The site on the GAF domain of the Herbaspirillum seropedicae Nif-specific regulatory protein posed a mixed chemical problem: its helices presented leucines, valines and a methionine, with charged residues and histidines close by. A binder had to cover the greasy surface while accommodating those polar neighbors.

Target sequence: DLSKTLREVLNVLSAHLETKRVLLSLMQDSGELQLVSAIGLSYEEFQSGRYRVGEGITGKIFQTETPIVVRDLAQEPLFLARTSPRQSQDGEVISFVGVPIKAAREMLGVLCVFRDGQSPSRSVDHEVRLLTMVANLIGQTV

Starting 79-residue minibinder: QDDAEERVRDFEEEATALTFELIEGRRSLEAARRRLDRAYRRDLRQTRDADASREIASYLPFFRELLDAYGRWREERRQ

In silico complex, binder last:
């Protein structure tokens, strides 16, 4: 069951990166990116997580086919706050890393994570590389 | 040349390649797990940088769990 497997992959990623929100969006026939799996979202957030190409950070990643890193979501004008608040309940910065999901040169979707508080000890470059590797694995199965 | 960074990247690339082989049906789950464990031990022995050693060690359970998830997925498809 692909749906179960994708949730398992997101759980593994969430645990390894120590993040509360991990989101997997795929392009649908409607022309919108929609969430197909997520960790850490309310029902309302899951339903709100839709983007047209170029819309929001997620839509921009899809459009440009490149990762986007946002160190402080409160300072990012592209951020639409549909699947995460701009700041944590403690007032800490929330950061974002998102990468494209591709297979054989075809854009399929976007994999992204939100992190509360300080950046992880490993570099952002390593985090982007890891997410990209997982996104490529996901792309092979969908 | 940063040898420590290269070792971490080599491990990550090998682990990812094993997972692709599993997904594509070119390698069994058990064989992929054994190869991952051998790669981990080889790279740990060759790495002299403590930070690189810790990073490689943190990836082992991560890639093991990825292999297990995709191994279950592939087995379900075969049935």
């Amino acid at each position: 069951d692909l749906s179960k497997t994708l949730r398992e992959v997101l759980n593994v990623l969430s645990a390894h990166l120590e993040t509360k929100r991990v989101l997997l969006s795929l392009m649908q026939d409607s022309g919108e990116l929609q969430l197909v799996s997520a960790i850490g979202l309310s029902y309302e957030e899951f339903q709100s997580g839709r983007y047209r190409v170029g819309e929001g950070i997620t839509g921009k990643i899809f459009q440009t086919e490149t990762p986007i890193v946002v160190r402080d979501l409160a300072q990012e004008p592209l951020f639409l706050a549909r699947t995460s608040p701009r700041q944590s309940q403690d007032g800490e910065v929330i950061s974002f890393v998102g990468v494209p999901i591709k297979a054989a040169r075809e854009m399929l979707g976007v994999l992204c994570v939100f992190r509360d508080g300080q950046s992880p000890s490993r570099s952002v470059d390593h985090e982007v590389r890891l997410l990209t590797m997982v996104a490529n694995l996901i792309g092979q199965t969908v | 040349q940063d040898d420590a960074e290269e070792r971490v990247r080599d491990f990550e690339e090998e682990a990812t390649a094993l997972t692709f082989e599993l997904i594509e049906g070119r390698r069994s789950l058990e064989a992929a797990r054994r190869r991952l464990d051998r790669a981990y031990r080889r790279d740990l022995r060759q790495t002299r940088d403590a930070d690189a050693s810790r990073e490689i060690a943190s990836y082992l359970p991560f890639f093991r769990e990825l292999l297990d998830a995709y191994g279950r997925w592939r087995e379900e498809r075969r049935q």

All structures and binding effects here were computed, and confirming them would take experiments. Each mutant was built on the reference, the best design up to that point. Residues belong to the binder unless marked as the target's.

## Mutant 1: positions 20 and 76

The edits were p.Phe20Arg + p.Glu76Asp. Phe20, on helix 1, lay against target Asn136, Leu137 and Gln140, while Glu76, on helix 3, hydrogen-bonded to the backbone of target Asp1. With these edits in the sequence, predicted affinity was lower. Asp76 kept its bond, but Arg20 found no lasting partner, and Glu55 lost its bond to target His126. Removing the ring's cover may have contributed.

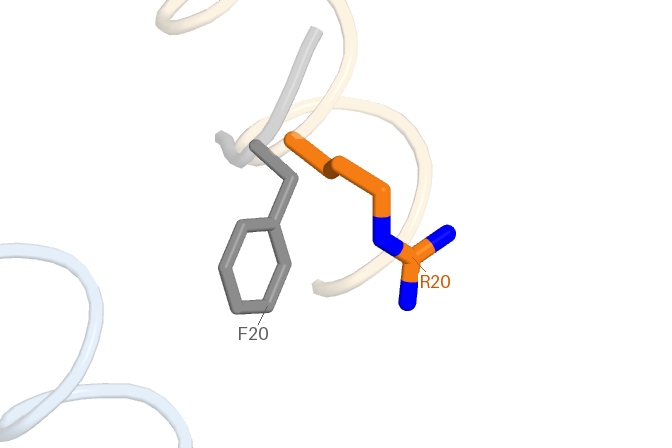
The p.Phe20Arg site, old binder overlaid on the new pose, with the old side chain gray, the new orange, and no target residue (blue in close-ups) near enough to draw. Here and below, any dashes link polar atoms that lie close in one sampled model; some don't hold up in repeat predictions, and the text doesn't count them.

## Mutant 2: positions 62 and 63

In p.Phe62Tyr + p.Phe63Tyr, both helix 3 rings gained hydroxyls. Phe62 had nestled among target Val12, Leu13, His16 and Leu130; Phe63 had no persistent contact. Modelled affinity fell relative to the reference. Tyr62 lost target Leu130, and Tyr63 only grazed target Leu130 and Met133. Hydroxyls probably suited this oily patch poorly.

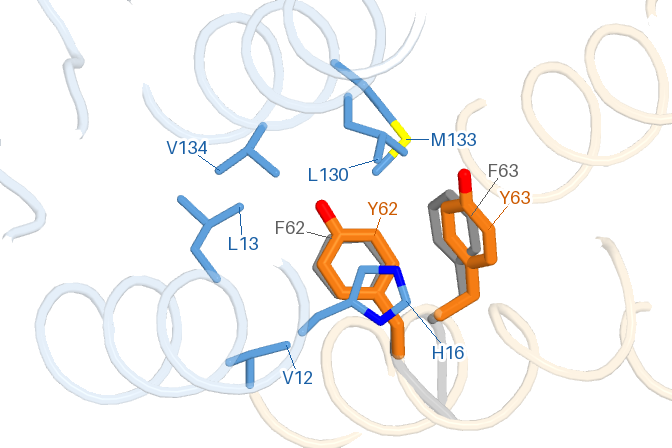
Edits p.Phe62Tyr + p.Phe63Tyr near target Val12, Leu13, His16, Leu130 and Met133.

## Mutant 3: positions 12 and 55

Next came p.Glu12Lys + p.Glu55Asp. Glu12 (helix 1) had paired with target Arg129 and touched target Met133; Glu55 (helix 3) had hydrogen-bonded to target His126. These edits did not appreciably alter predicted binding. Yet Lys12 merely brushed target Met133 and Asp55 disengaged, suggesting that neither polar link was essential.

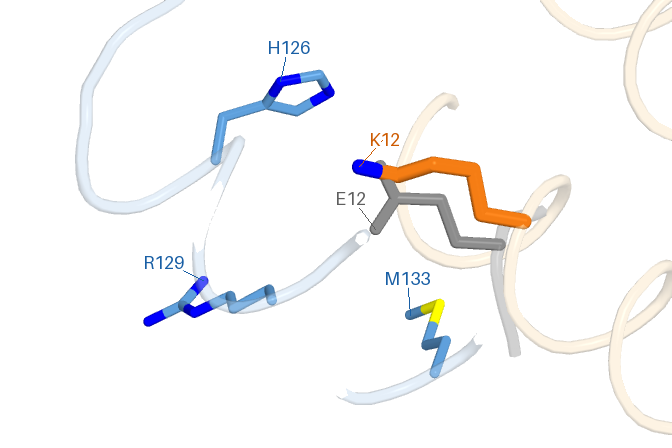
Edit p.Glu12Lys beside target His126, Arg129 and Met133.

## Mutant 4: positions 59 and 62

This mutant carried p.Tyr59Arg + p.Phe62Tyr. Both old rings, on helix 3, had touched target His16 and Leu130. It behaved as a weaker binder in the prediction. Arg59 hydrogen-bonded to target His126, while Glu55 no longer did, but also approached target Arg122, a plausible source of repulsion. Tyr62 again missed target Leu130.

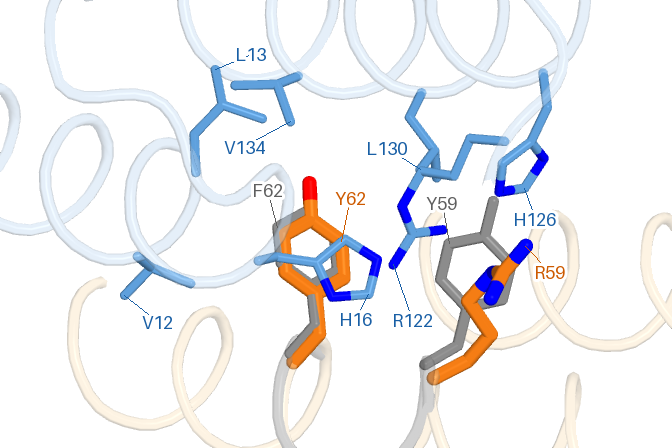
Edits p.Tyr59Arg + p.Phe62Tyr among target His16, Arg122, His126 and Leu130.

## Mutant 5: positions 16 and 62

With p.Thr16Trp + p.Phe62Ser, the changes hit a helix 1 threonine resting on target Leu137 and the ring beside target Val12 and Leu13. The computed effect was strongly unfavorable. No reliable binding arrangement emerged, so crowding by tryptophan and a cavity left by serine remained conjectures.

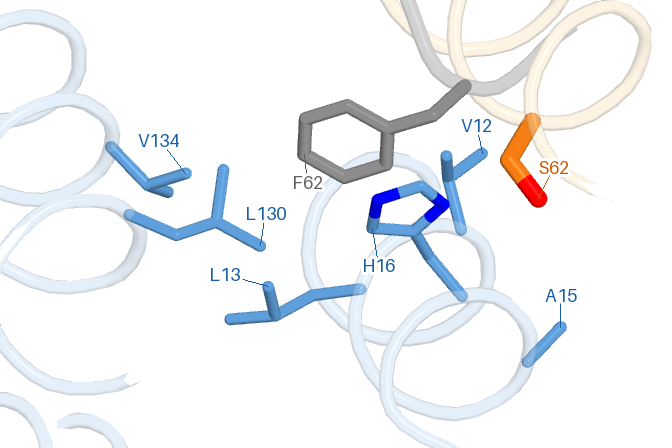
The p.Phe62Ser site with target Val12, Leu13, His16 and Leu130.

## Mutant 6: positions 16 and 69

The pair p.Thr16Ile + p.Ala69Leu replaced that same threonine and a helix 3 alanine that skimmed target Thr5 and Glu8. The mutant was expected to fall short of the reference. Ile16 met target Leu130 and Met133, and Leu69 met target Glu8 and Val9, but the binder shifted, pulling Phe20 off target Leu137. Added bulk may have disturbed the fit.

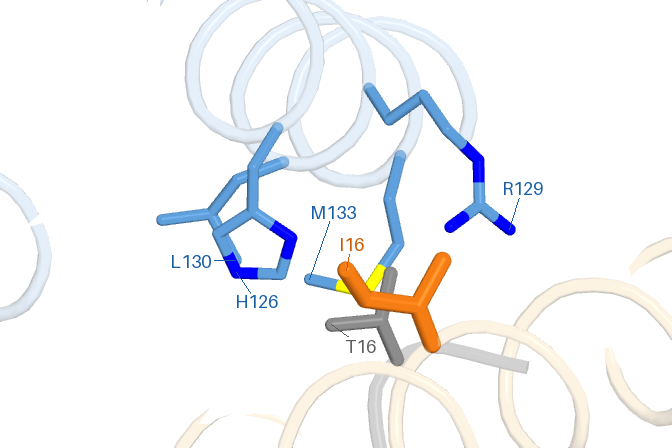
Edit p.Thr16Ile near target Leu130 and Met133, with the old binder overlaid on the new pose.

## Mutant 7: positions 20 and 66

In p.Phe20Trp + p.Leu66Ile, the old residues had covered target Asn136, Leu137 and Gln140 (Phe20) and target Val9 and Val12 (Leu66, helix 3). After these edits, predicted affinity was lower. Ile66 retained the valines, whereas Trp20 reached only target Gln140, so the larger ring perhaps fitted badly.

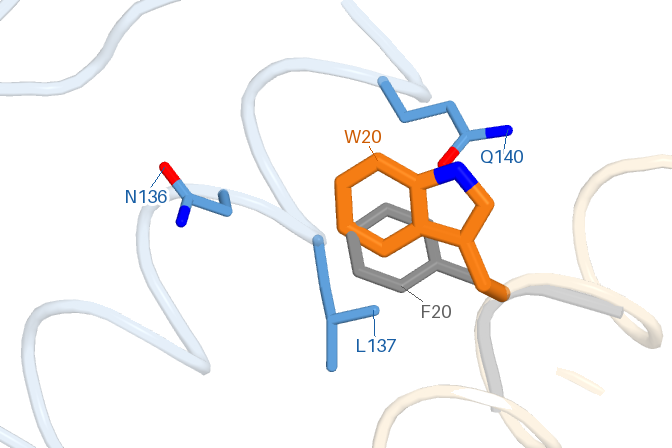
Edit p.Phe20Trp beside target Asn136, Leu137 and Gln140.

## Mutant 8: positions 73 and 76

Late in helix 3 came p.Trp73Met + p.Glu76Arg. Trp73 had leaned on target Leu2, Thr5 and Thr141, and Glu76 had bonded to the target's Asp1 backbone. Computed affinity rose, and this mutant became the reference. Met73 gave up target Leu2. Arg76 kept the backbone bond, lay along target Lys4 and hydrogen-bonded to target Thr5. Its reach and positive charge plausibly suited a region containing target Asp1 and Glu8, though neither edit was tested alone.

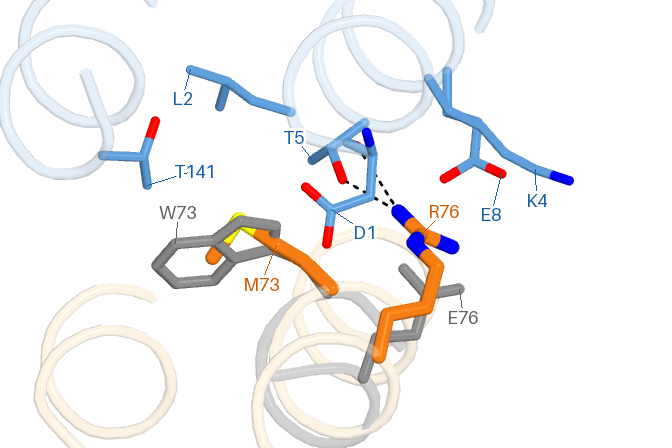
Edits p.Trp73Met + p.Glu76Arg with target Asp1, Leu2, Lys4, Thr5 and Thr141.

## Mutant 9: positions 9 and 62

The edits p.Arg9His + p.Phe62Leu replaced a helix 1 arginine close to like-charged target Arg129 and the ring contacting target Val12, Leu13, His16 and Leu130. Together they sharply reduced predicted binding. His9 scarcely reached target Arg129, Leu62 lost target Leu13, and the binder moved, separating Phe20 from target Leu137 and Gln140. Hydrophobicity without the ring's shape was apparently insufficient.

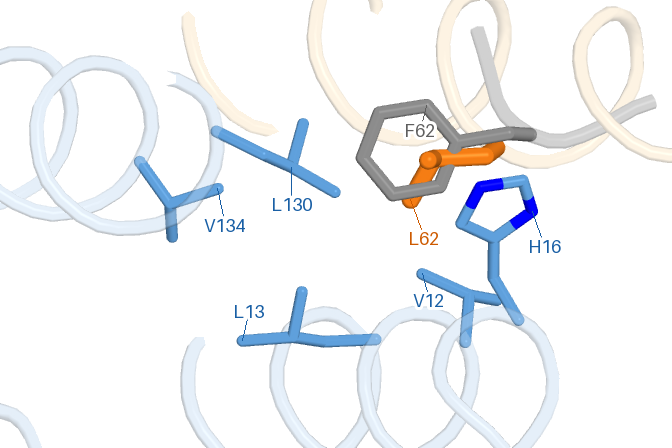
Edit p.Phe62Leu among target Val12, Leu13, His16 and Leu130.

## Mutant 10: positions 59 and 70

Here the edits were p.Tyr59Gln + p.Tyr70Lys. In the reference, Tyr59 contacted target His16, His126 and Leu130, and Tyr70 (helix 3) spanned target Thr5, Val9, Leu137 and Thr141. The mutant was modelled as a poorer binder. The pose shifted, with Gln59 keeping only target His16 and Lys70 only target Leu137. A flexible, charged chain likely made a poor cover for that largely nonpolar surface.

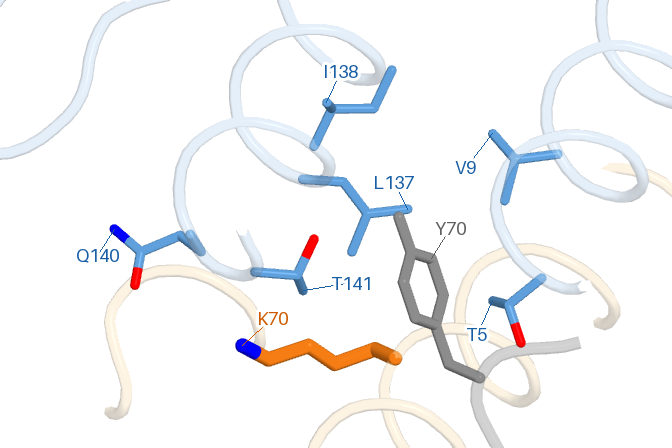
Edit p.Tyr70Lys near target Thr5, Val9, Leu137 and Thr141.

## Mutant 11: positions 62 and 77

In p.Phe62Ser + p.Arg77Tyr, the ring by target Leu13 was exchanged along with a helix 3 arginine that grazed target Leu2 and Thr141. The predicted effect was highly unfavorable. The binder again had no trustworthy placement, and the shared serine edit was the natural suspect.

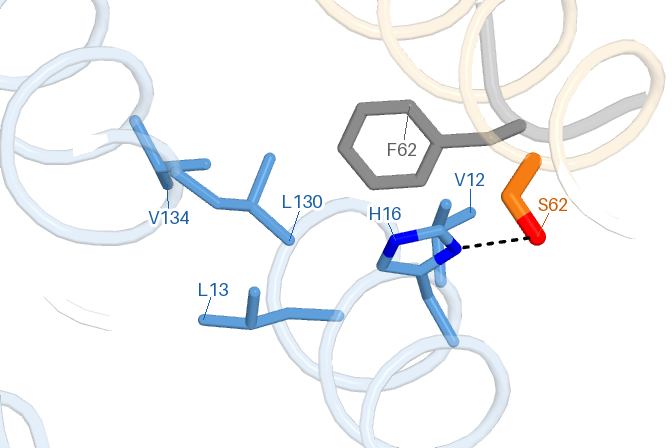
The p.Phe62Ser site with target Val12, Leu13, His16 and Leu130.

## Mutant 12: positions 20 and 73

This mutant combined p.Phe20Arg + p.Met73Trp. Phe20 had covered target Asn136, Leu137 and Gln140; Met73 had touched target Thr5 and Thr141. It was expected to roughly equal the reference, which was retained. Arg20 kept only target Gln140, Trp73 regained target Leu2, and Arg76 formed a salt bridge with target Glu8. Those gains may have offset the missing ring, which was evidently not indispensable.

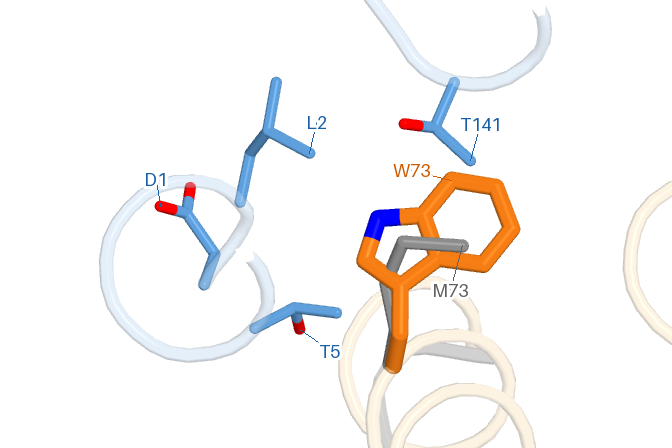
Edit p.Met73Trp beside target Leu2, Thr5 and Thr141.

## Mutant 13: positions 65 and 66

The edits p.Glu65Met + p.Leu66His changed helix 3 neighbors that both rested on target Val12. With them in place, predicted affinity was much lower. No dependable pose remained to explain it, although burying a polar histidine against valines could be costly.

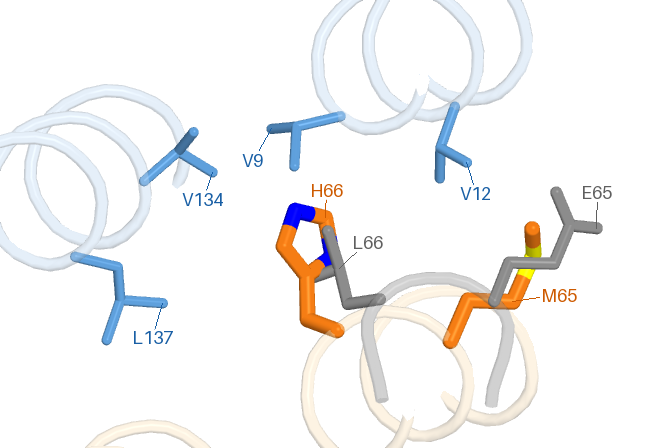
Edits p.Glu65Met + p.Leu66His with target Val9, Val12, Val134 and Leu137.

## Mutant 14: positions 12 and 72

With p.Glu12Tyr + p.Arg72Ala, the old residues were salt-bridge partners: Glu12 of target Arg129, and Arg72 (helix 3) of target Glu8. Modelled affinity fell steeply. Tyr12 lay against target Arg129, while Ala72 held no contact. Since mutant 3 had tolerated losing the Glu12 bridge, the lost Arg72 bridge or tyrosine's bulk seemed likelier causes.

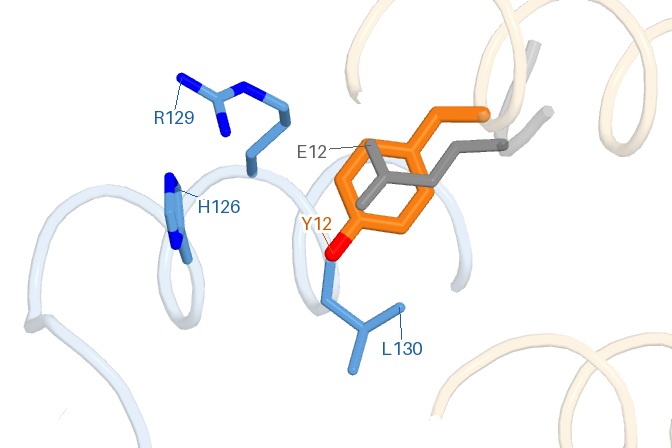
Edit p.Glu12Tyr near target His126, Arg129 and Leu130.

## Mutant 15: positions 12 and 16

The pair p.Glu12Leu + p.Thr16Gly replaced the partner of target Arg129 and a threonine now lying on target Met133. It greatly reduced computed binding. Leu12 settled against target His126, Leu130 and Met133, but Gly16 hardly made contact and Phe20 left its patch. Glycine may have loosened helix 1, or leucine may have drawn it out of position.

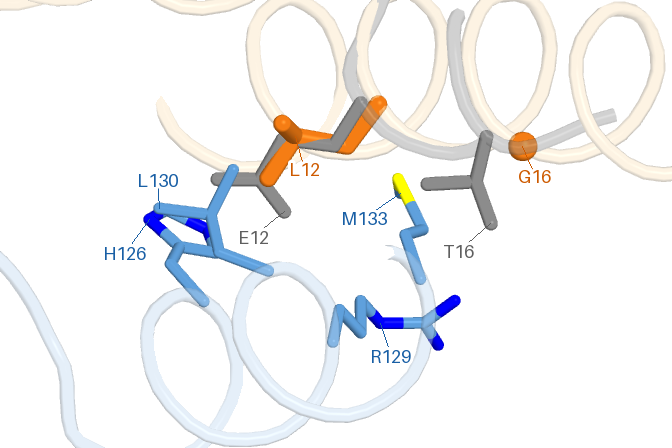
Edits p.Glu12Leu + p.Thr16Gly by target His126, Leu130 and Met133, with the old binder overlaid on the new pose.

## Mutant 16: positions 59 and 70

In p.Tyr59Glu + p.Tyr70Phe, Tyr59 had touched target His16, His126 and Leu130, and Tyr70 target Thr5, Val9, Leu137 and Thr141. The mutant behaved as an improved binder in the prediction and became the reference. Glu59 hydrogen-bonded to target His126, and Phe70 kept tyrosine's contacts, although Phe62 lost target Leu130. An acid plausibly suited the region near target Arg122, and dropping the hydroxyl at 70 may have eased burial; their shares were not separated.

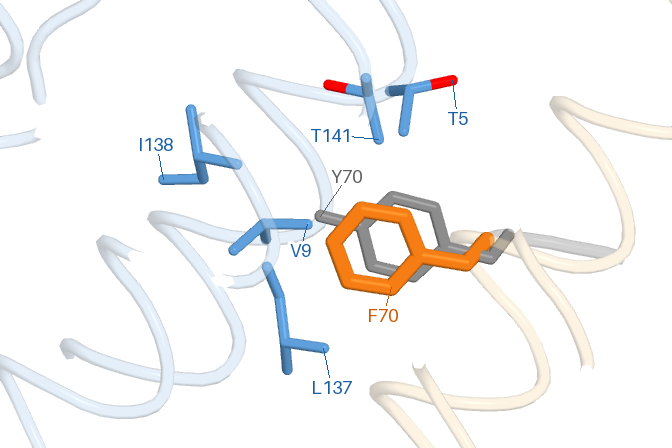
Edit p.Tyr70Phe among target Thr5, Val9, Leu137 and Thr141.

## What the predictions favored

Mutant 16 was the overall best, carrying p.Tyr59Glu + p.Tyr70Phe + p.Trp73Met + p.Glu76Arg, and was predicted to bind far better than the starting design.

Final sequence: QDDAEERVRDFEEEATALTFELIEGRRSLEAARRRLDRAYRRDLRQTRDADASREIASELPFFRELLDAFGRMRERRRQ

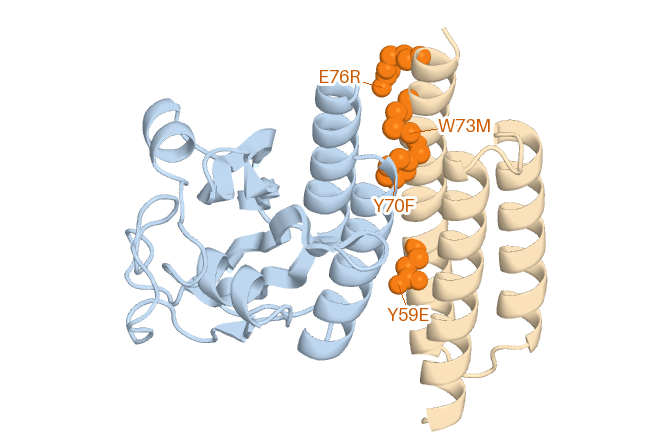
The final complex, target pale blue and binder pale orange, with side chains changed from the start as orange spheres.

The predictions favored a hydrophobic center on helix 3: Phe62 against target Val12, Leu13 and His16, Leu66 on target Val12, and Phe70 between target Val9 and Leu137. Methionine or tryptophan could serve at 73. On helix 1, Thr16, Thr19, Phe20 and Ile23 covered target Leu137.

Around that center, they favored acids at 12, 55 and 59 facing target Arg122, His126 and Arg129, though 12 and 55 tolerated some change. At the other end, they favored Arg72 paired with target Glu8 and Arg76 reaching target Thr5.

Because edits came in pairs, the cautions were inferences. The predictions argued against replacing Phe62, putting histidine at 66 or lysine at 70, placing arginine at 59, and using bulky residues or glycine at 16.